Scientist: This site offers an exposed strand edge, greasy helix faces and scattered charges, so a binder has to satisfy backbone hydrogen bonds while covering nonpolar surface. The target is a single-stranded DNA-binding protein from Actinomycetota.

Target sequence: MATRETSIPEPGPFDCNLGVLVGELSSDPRPLDLESGSVLLRYEVTVRDGDTTDTVPVVRFDPTASEASLRAGARVAVVGRVRRRFFSAGGATVSRTEVVADHVVSVRNRKRVARLLGSTLIRLEAAAG

Starting minibinder: DRLEEILRKLRKKGLFKPAVSGDGAILFINIPPEIKLTREEFEMVIRYAAEVLRRIIERLESQ

Co-folded model of the target and the binder:
Amino acid sequence: MATRETSIPEPGPFDCNLGVLVGELSSDPRPLDLESGSVLLRYEVTVRDGDTTDTVPVVRFDPTASEASLRAGARVAVVGRVRRRFFSAGGATVSRTEVVADHVVSVRNRKRVARLLGSTLIRLEAAAG
Amino acid sequence: DRLEEILRKLRKKGLFKPAVSGDGAILFINIPPEIKLTREEFEMVIRYAAEVLRRIIERLESQ
Repeated sequence: MATRETSIPEPGPFDCNLGVLVGELSSDPRPLDLESGSVLLRYEVTVRDGDTTDTVPVVRFDPTASEASLRAGARVAVVGRVRRRFFSAGGATVSRTEVVADHVVSVRNRKRVARLLGSTLIRLEAAAG
Repeated sequence: DRLEEILRKLRKKGLFKPAVSGDGAILFINIPPEIKLTREEFEMVIRYAAEVLRRIIERLESQ
């Protein structure tokens, strides 16, 4: 009754999870065969910003043949979701941010990249209402 | 202002990261359900992220 929270703004769960990268593969993709028969590819995507570099691990479940053919030195666009992974290292827990990719596309494929990022922008703008 | 404060909090939690350069780009945005934003706050953050993505697209097209 008193101190009621009936006024705007409306509290509610609005969520979003998006990871976009444009960078260079710093190593060849490393495949892992899962017990389920699914395939996991692990990429390392390096993004340079002046004097700093960020290398982001990227995981892709059940990749396409095109995605699996990429090699170190390829410049790629990645779209997916962001997650944190936790590891034990020397008895301590460490964490690392990585992307679970829906797509990994060479930037040489200009039409595919334009469609991928354009559709991603549309989805993001739709989330804003 | 409101946008800067929200983005600062998200960055501290590792939930928001925009970086656009001539060589590459990163856009991470993760607003999980436990981060309670009003509709207006959410829209401001999402529109900012959309603007960053638009810049990424423009840079790739100019290359």

Colleague: Every structure here is computed, and every gain, loss or tie is an estimate, not a measurement. The binder's second strand pairs with the target's strand from Cys16 to Val22, and its second helix lies along the target's C-terminal helix. Each step tests a binder substitution against the incumbent, the best design so far.

Scientist: Binder Ala19, in the first strand, only grazes target Asp49. Is p.Ala19Lys expected to keep, gain or lose binding?

Colleague: It is likely to gain, and becomes the incumbent. The lysine rests against Asp49 and forms a salt bridge with target Asp54. A long, positive side chain probably reaches acidic groups that alanine cannot.

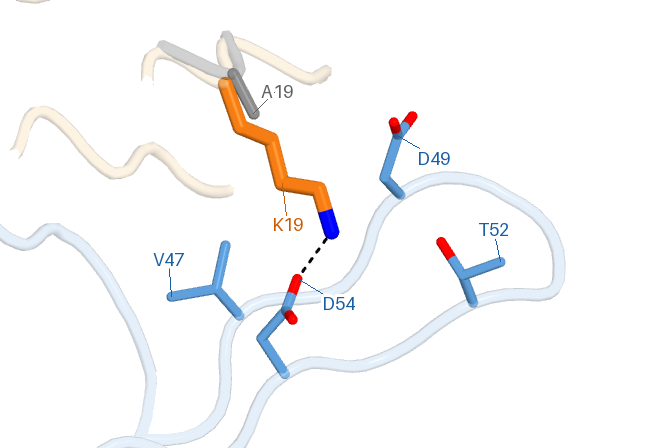
p.Ala19Lys near target Asp49 and Asp54, with the old side chain gray, the new one orange and target residues blue. These views use one predicted model apiece and draw its polar contacts as dashes; the text follows the consensus of the predictions, so the two can differ.

Scientist: Glu43, in the binder's second helix, sits against target Ala128. How would p.Glu43Arg change engagement?

Colleague: Predicted engagement is about the same, so the incumbent stays. Arginine keeps that contact and hydrogen-bonds to the Ala128 backbone, but so exposed a bond may offer little over bonding to water.

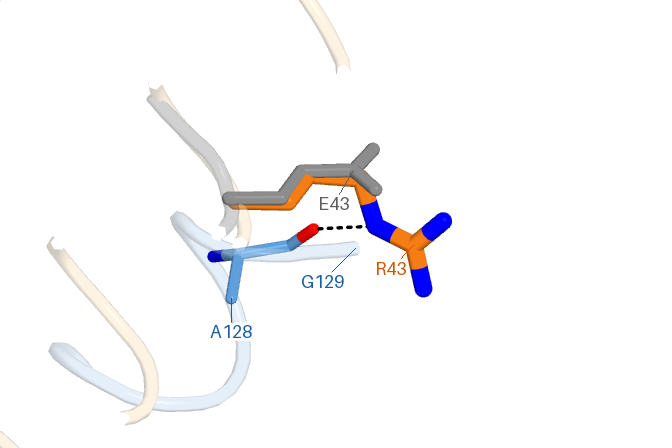
p.Glu43Arg near target Ala128 and Gly129.

Scientist: Phe28, on the binder's pairing strand, nestles among target Leu21, Val56, Val82, Thr97 and Val99. Would p.Phe28Asn beat the incumbent?

Colleague: Probably not; they come out even, and Phe28 stays. Asparagine retains only Val82, while binder Pro33 picks up target Asp15. The contacts don't explain why giving up so much packing costs so little.

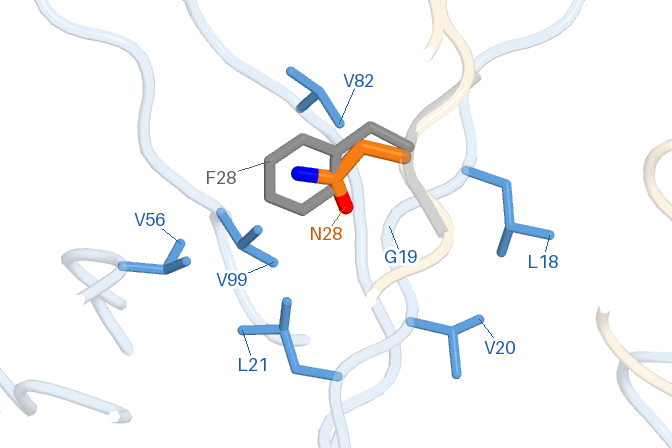
p.Phe28Asn near target Leu21, Val56, Val82 and Val99.

Scientist: Leu53, in the binder's second helix, meets target Val20, Thr120 and Leu121. What is expected of p.Leu53Phe?

Colleague: Binding is likely to hold level, so it isn't adopted. The ring adds target Leu18 and Leu117, but binder Ile46 loses target Ala127 and binder Ala50 loses target Leu124. The extra bulk seems to trade one patch of packing for another.

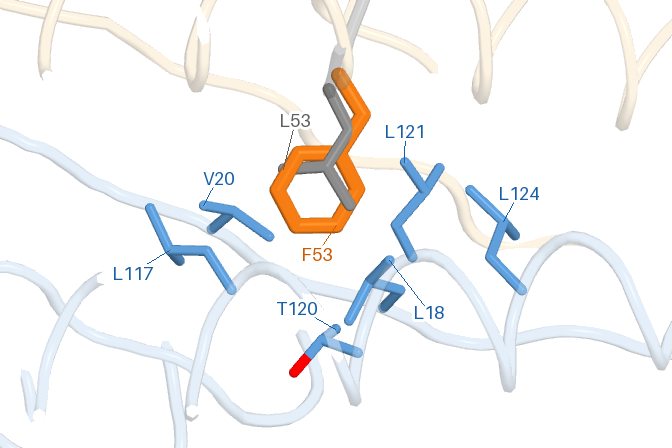
p.Leu53Phe among target Leu18, Val20, Leu117, Thr120 and Leu121.

Scientist: Binder Leu27 pairs its backbone with target Val20. How would p.Leu27Arg affect engagement?

Colleague: It weakens predicted engagement sharply and is dropped. The pairing survives and arginine leans on Val20, but binder Lys19 switches from target Asp54 to Asp49, and binder Ser21 loses its bond to the target's Arg48 backbone. A charge beside nonpolar Val20 is probably costly.

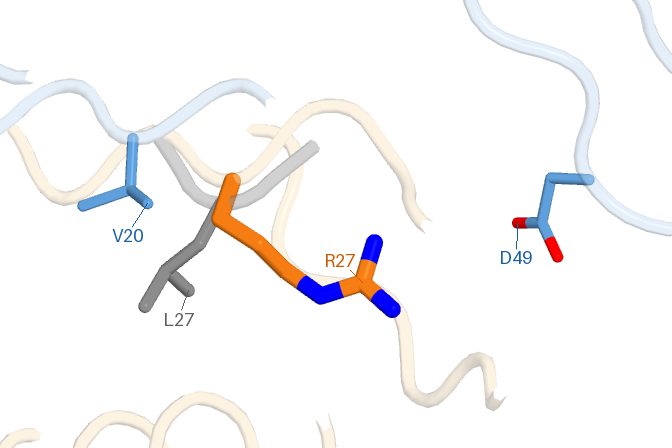
p.Leu27Arg near target Val20 and Asp49.

Scientist: Leu37, in a binder loop, hardly reaches target Phe14. Would p.Leu37Met outdo the incumbent?

Colleague: Probably not; the prediction is a tie, and Leu37 stays. Methionine is just as marginal a neighbor, although binder Arg54 now touches target Leu121. This position seems too peripheral for a similar side chain to matter.

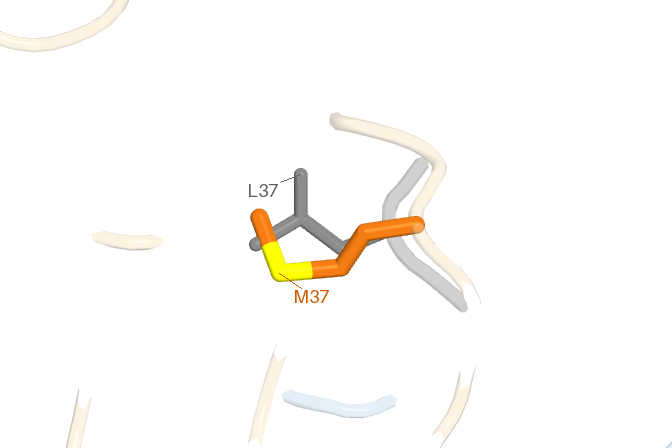
p.Leu37Met, with no target residue close enough to be drawn.

Scientist: Ile31 ends the binder's pairing strand, bonding backbone to backbone with target Cys16. Should p.Ile31Met keep, gain or lose binding?

Colleague: It is likely to lose, and is set aside. The backbone bond remains, and binder Asn30 goes from packing against target Asn17 to hydrogen-bonding with it. That hardly explains the loss; isoleucine's particular shape may help seat the strand's end.

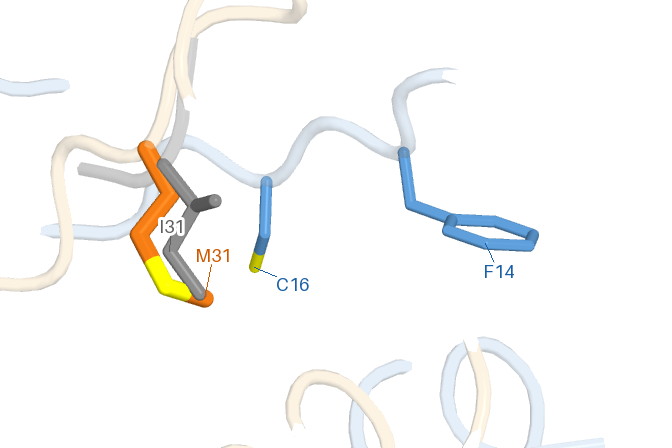
p.Ile31Met near target Phe14 and Cys16.

Scientist: Back to binder Leu27, paired with target Val20. What would p.Leu27Phe do to engagement?

Colleague: The model leaves it essentially unchanged, so leucine stays. The ring keeps the pairing and lies against Val20. Binder Asp23 replaces Ser21 in bonding to target Arg48, and binder Lys17 loses its bridge to target Asp54. Since phenylalanine is tolerated, arginine's trouble was probably charge more than size.

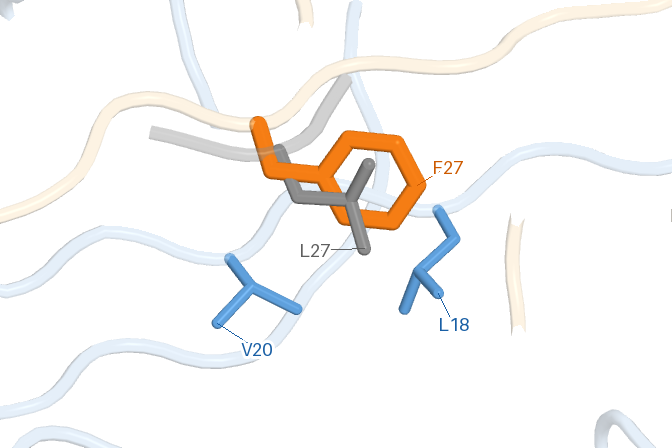
p.Leu27Phe near target Leu18 and Val20.

Scientist: Ile46, in the binder's second helix, touches target Cys16, Leu124, Ala127 and Ala128. Would p.Ile46Met beat the incumbent?

Colleague: Most likely, yes, and it joins Lys19 in the new incumbent. Methionine gives up Leu124 and keeps the rest. Binder Ala49 and Leu53 now reach Leu124 in place of Ala50, and binder Phe42 reaches Ala127, though binder Ile29 loses its packing against target Leu18. A flexible, unbranched side chain may let the helices settle together better.

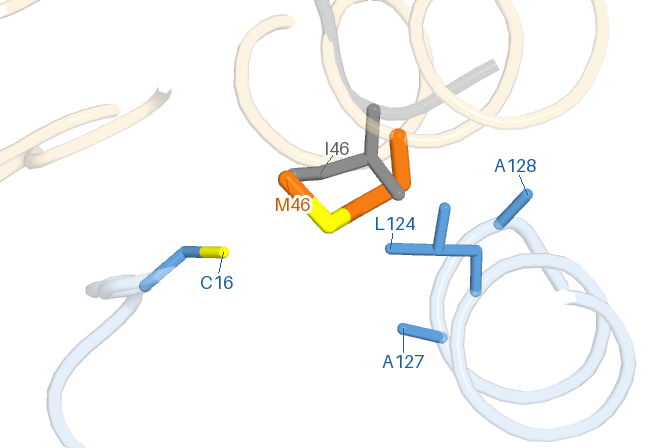
p.Ile46Met among target Cys16, Leu124, Ala127 and Ala128.

Scientist: Arg39, early in that binder helix, rests on target Phe14. What is the expectation for p.Arg39Glu?

Colleague: It is likely to keep about the same binding, and isn't carried forward. Glutamate leaves Phe14 and just brushes target Pro11, while binder Glu61 loses its backbone bond to target Arg110. These outlying contacts appear to contribute little.

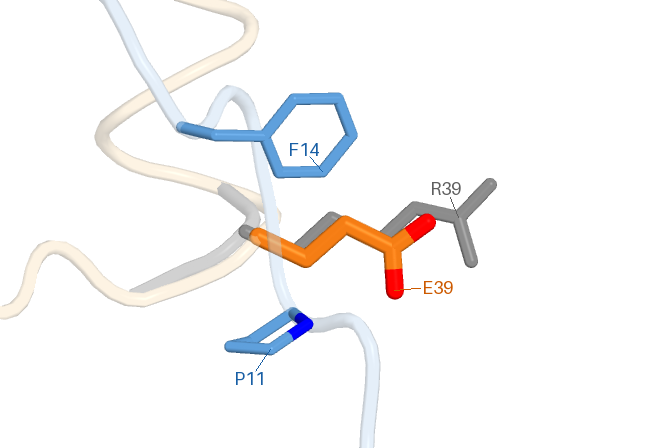
p.Arg39Glu near target Pro11 and Phe14.

Scientist: Binder Ile31 still bonds to the backbone of target Cys16. How would p.Ile31Val change engagement?

Colleague: Predicted engagement falls steeply, so isoleucine stays. The bond persists, but binder Lys13 leaves target Arg84 and binder Gly14 loses its bond to target Thr97. Valine is branched like isoleucine and methionine similar in size, yet both fall short, suggesting that size and shape are needed together.

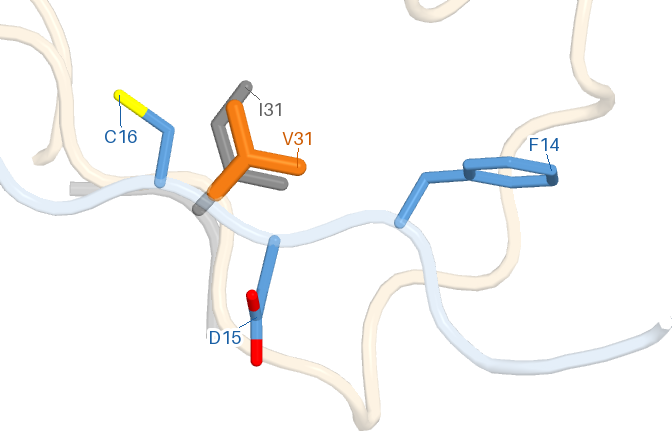
p.Ile31Val near target Phe14, Asp15 and Cys16.

Scientist: Phe42, in the binder's second helix, contacts target Phe14 and Ala127. Would p.Phe42Leu come out ahead?

Colleague: Probably not; they are modelled as even, and Phe42 stays. Leucine shifts to target Cys16, which binder Ile31 also picks up as Ile29 lets go. Binder Arg39 loses Phe14. Nonpolar contacts seem able to reshuffle here without an aromatic ring.

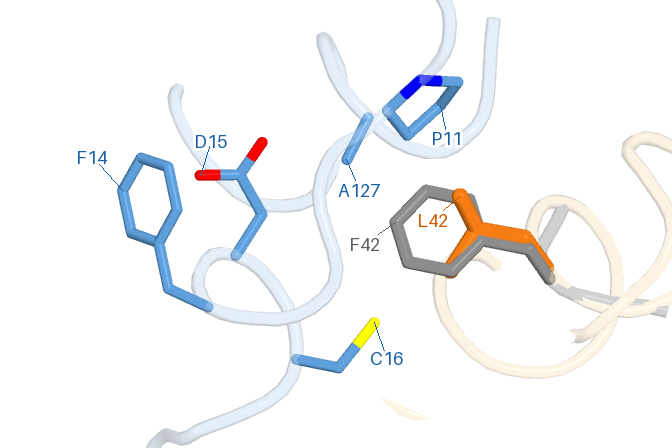
p.Phe42Leu near target Phe14, Cys16 and Ala127.

Scientist: Ala25 opens the binder's pairing strand, backbone-bonded to target Val22. Is p.Ala25Glu expected to keep, gain or lose binding?

Colleague: It is likely to lose heavily, and is discarded. Glutamate keeps the pairing and even forms a salt bridge with target Arg75, but binder Lys13 and Gly14 lose target Arg84 and Thr97. Crowding a carboxylate against Val22 may cost more than the bridge returns.

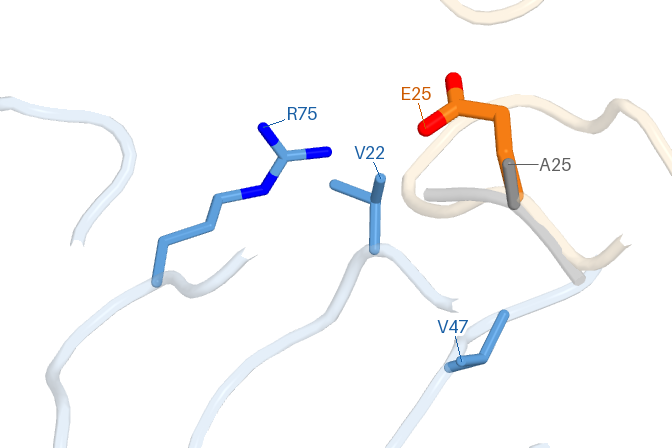
p.Ala25Glu near target Val22, Val47 and Arg75.

Scientist: Gly14, in the loop after the binder's first helix, bonds through its backbone to target Thr97. How would p.Gly14Trp alter engagement?

Colleague: It weakens engagement in the model, so glycine stays. Tryptophan lies against target Arg84, but the Thr97 bond goes, and binder Lys13 and Leu15 both lose Arg84. The turn may need a backbone shape that glycine adopts most easily.

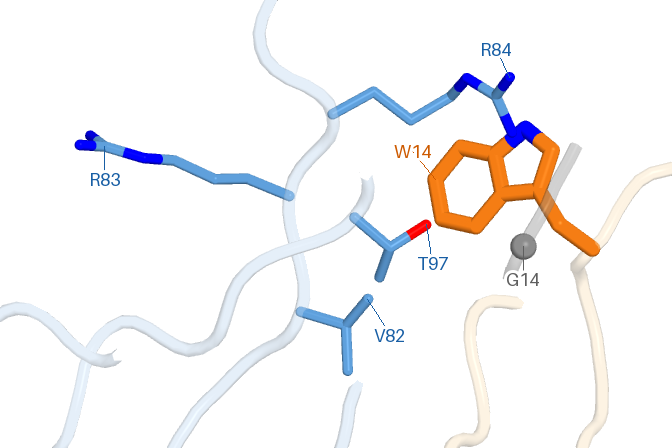
p.Gly14Trp near target Val82, Arg84 and Thr97.

Scientist: Binder Lys19 touches target Asp49 and bridges to Asp54. Would p.Lys19Arg beat the incumbent?

Colleague: Probably not; they'd be level, and lysine stays. Arginine keeps the Asp54 bridge and exchanges the Asp49 contact for a hydrogen bond to the target's Val47 backbone. Positive charge with enough reach appears to be what counts.

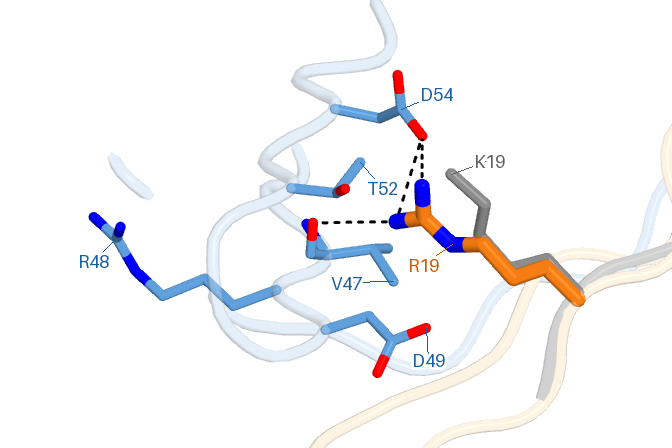
p.Lys19Arg near target Val47, Asp49 and Asp54.

Scientist: Leu15, in the binder loop, leans on target Arg84. What is expected of p.Leu15Arg?

Colleague: Binding is likely to stay about level, so it isn't adopted. The arginine finds no stable partner, binder Gly14 loses target Thr97, and binder Asn30 loses its bond to the target's Val82 backbone. The tie suggests that losing the Thr97 bond cannot alone account for the earlier setbacks.

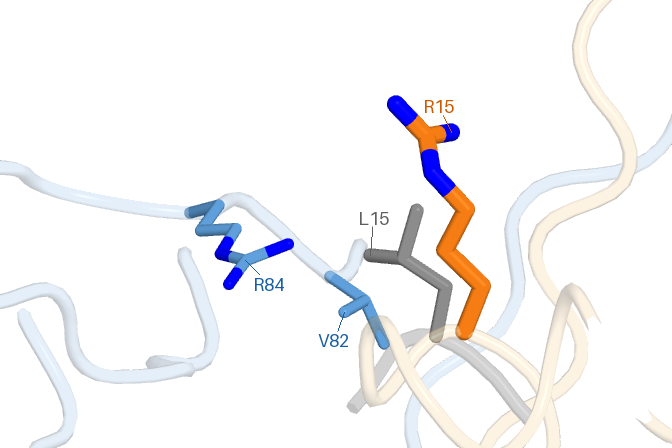
p.Leu15Arg near target Val82 and Arg84.

Scientist: Which design comes out best overall?

Colleague: The one carrying p.Ala19Lys and p.Ile46Met. It is predicted to bind far better than the start, with a confidently modelled interface.

Final sequence: DRLEEILRKLRKKGLFKPKVSGDGAILFINIPPEIKLTREEFEMVMRYAAEVLRRIIERLESQ

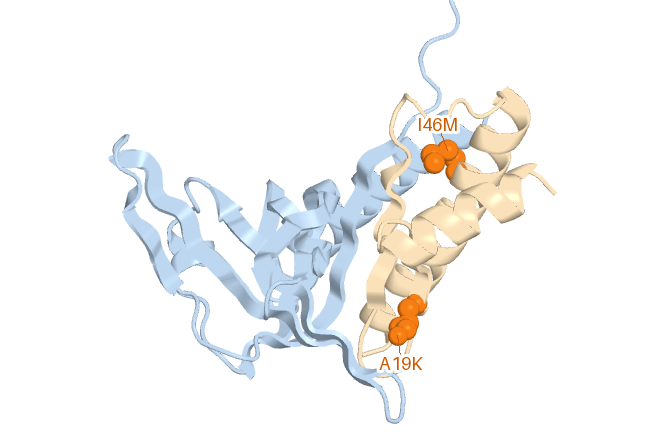
The final complex, with the target pale blue, the binder pale orange, and binder Lys19 and Met46 as orange spheres.

Scientist: What does this target want from a binder?

Colleague: The predictions favor a strand, binder positions 25 to 31, paired with the target's edge from Cys16 to Val22, alongside a helix covering target Leu117, Leu121, Leu124, Ala127 and Ala128. On the binder's strand they favor small alanine at 25, leucine or phenylalanine at 27, and isoleucine at 31. On its helix they favor methionine at 46, and accept leucine or phenylalanine at 42 and 53. Binder position 19 does best with lysine or arginine reaching target Asp54.

They disfavor glutamate at binder position 25, arginine at 27, valine or methionine at 31, and tryptophan in place of Gly14. The substitutions tried at binder positions 15, 37, 39 and 43 make little predicted difference, as does asparagine at 28, despite the phenylalanine's extensive packing. Added charge is favored facing the target's acidic patch, and disfavored beside its valines at the strand edge, even when a salt bridge forms.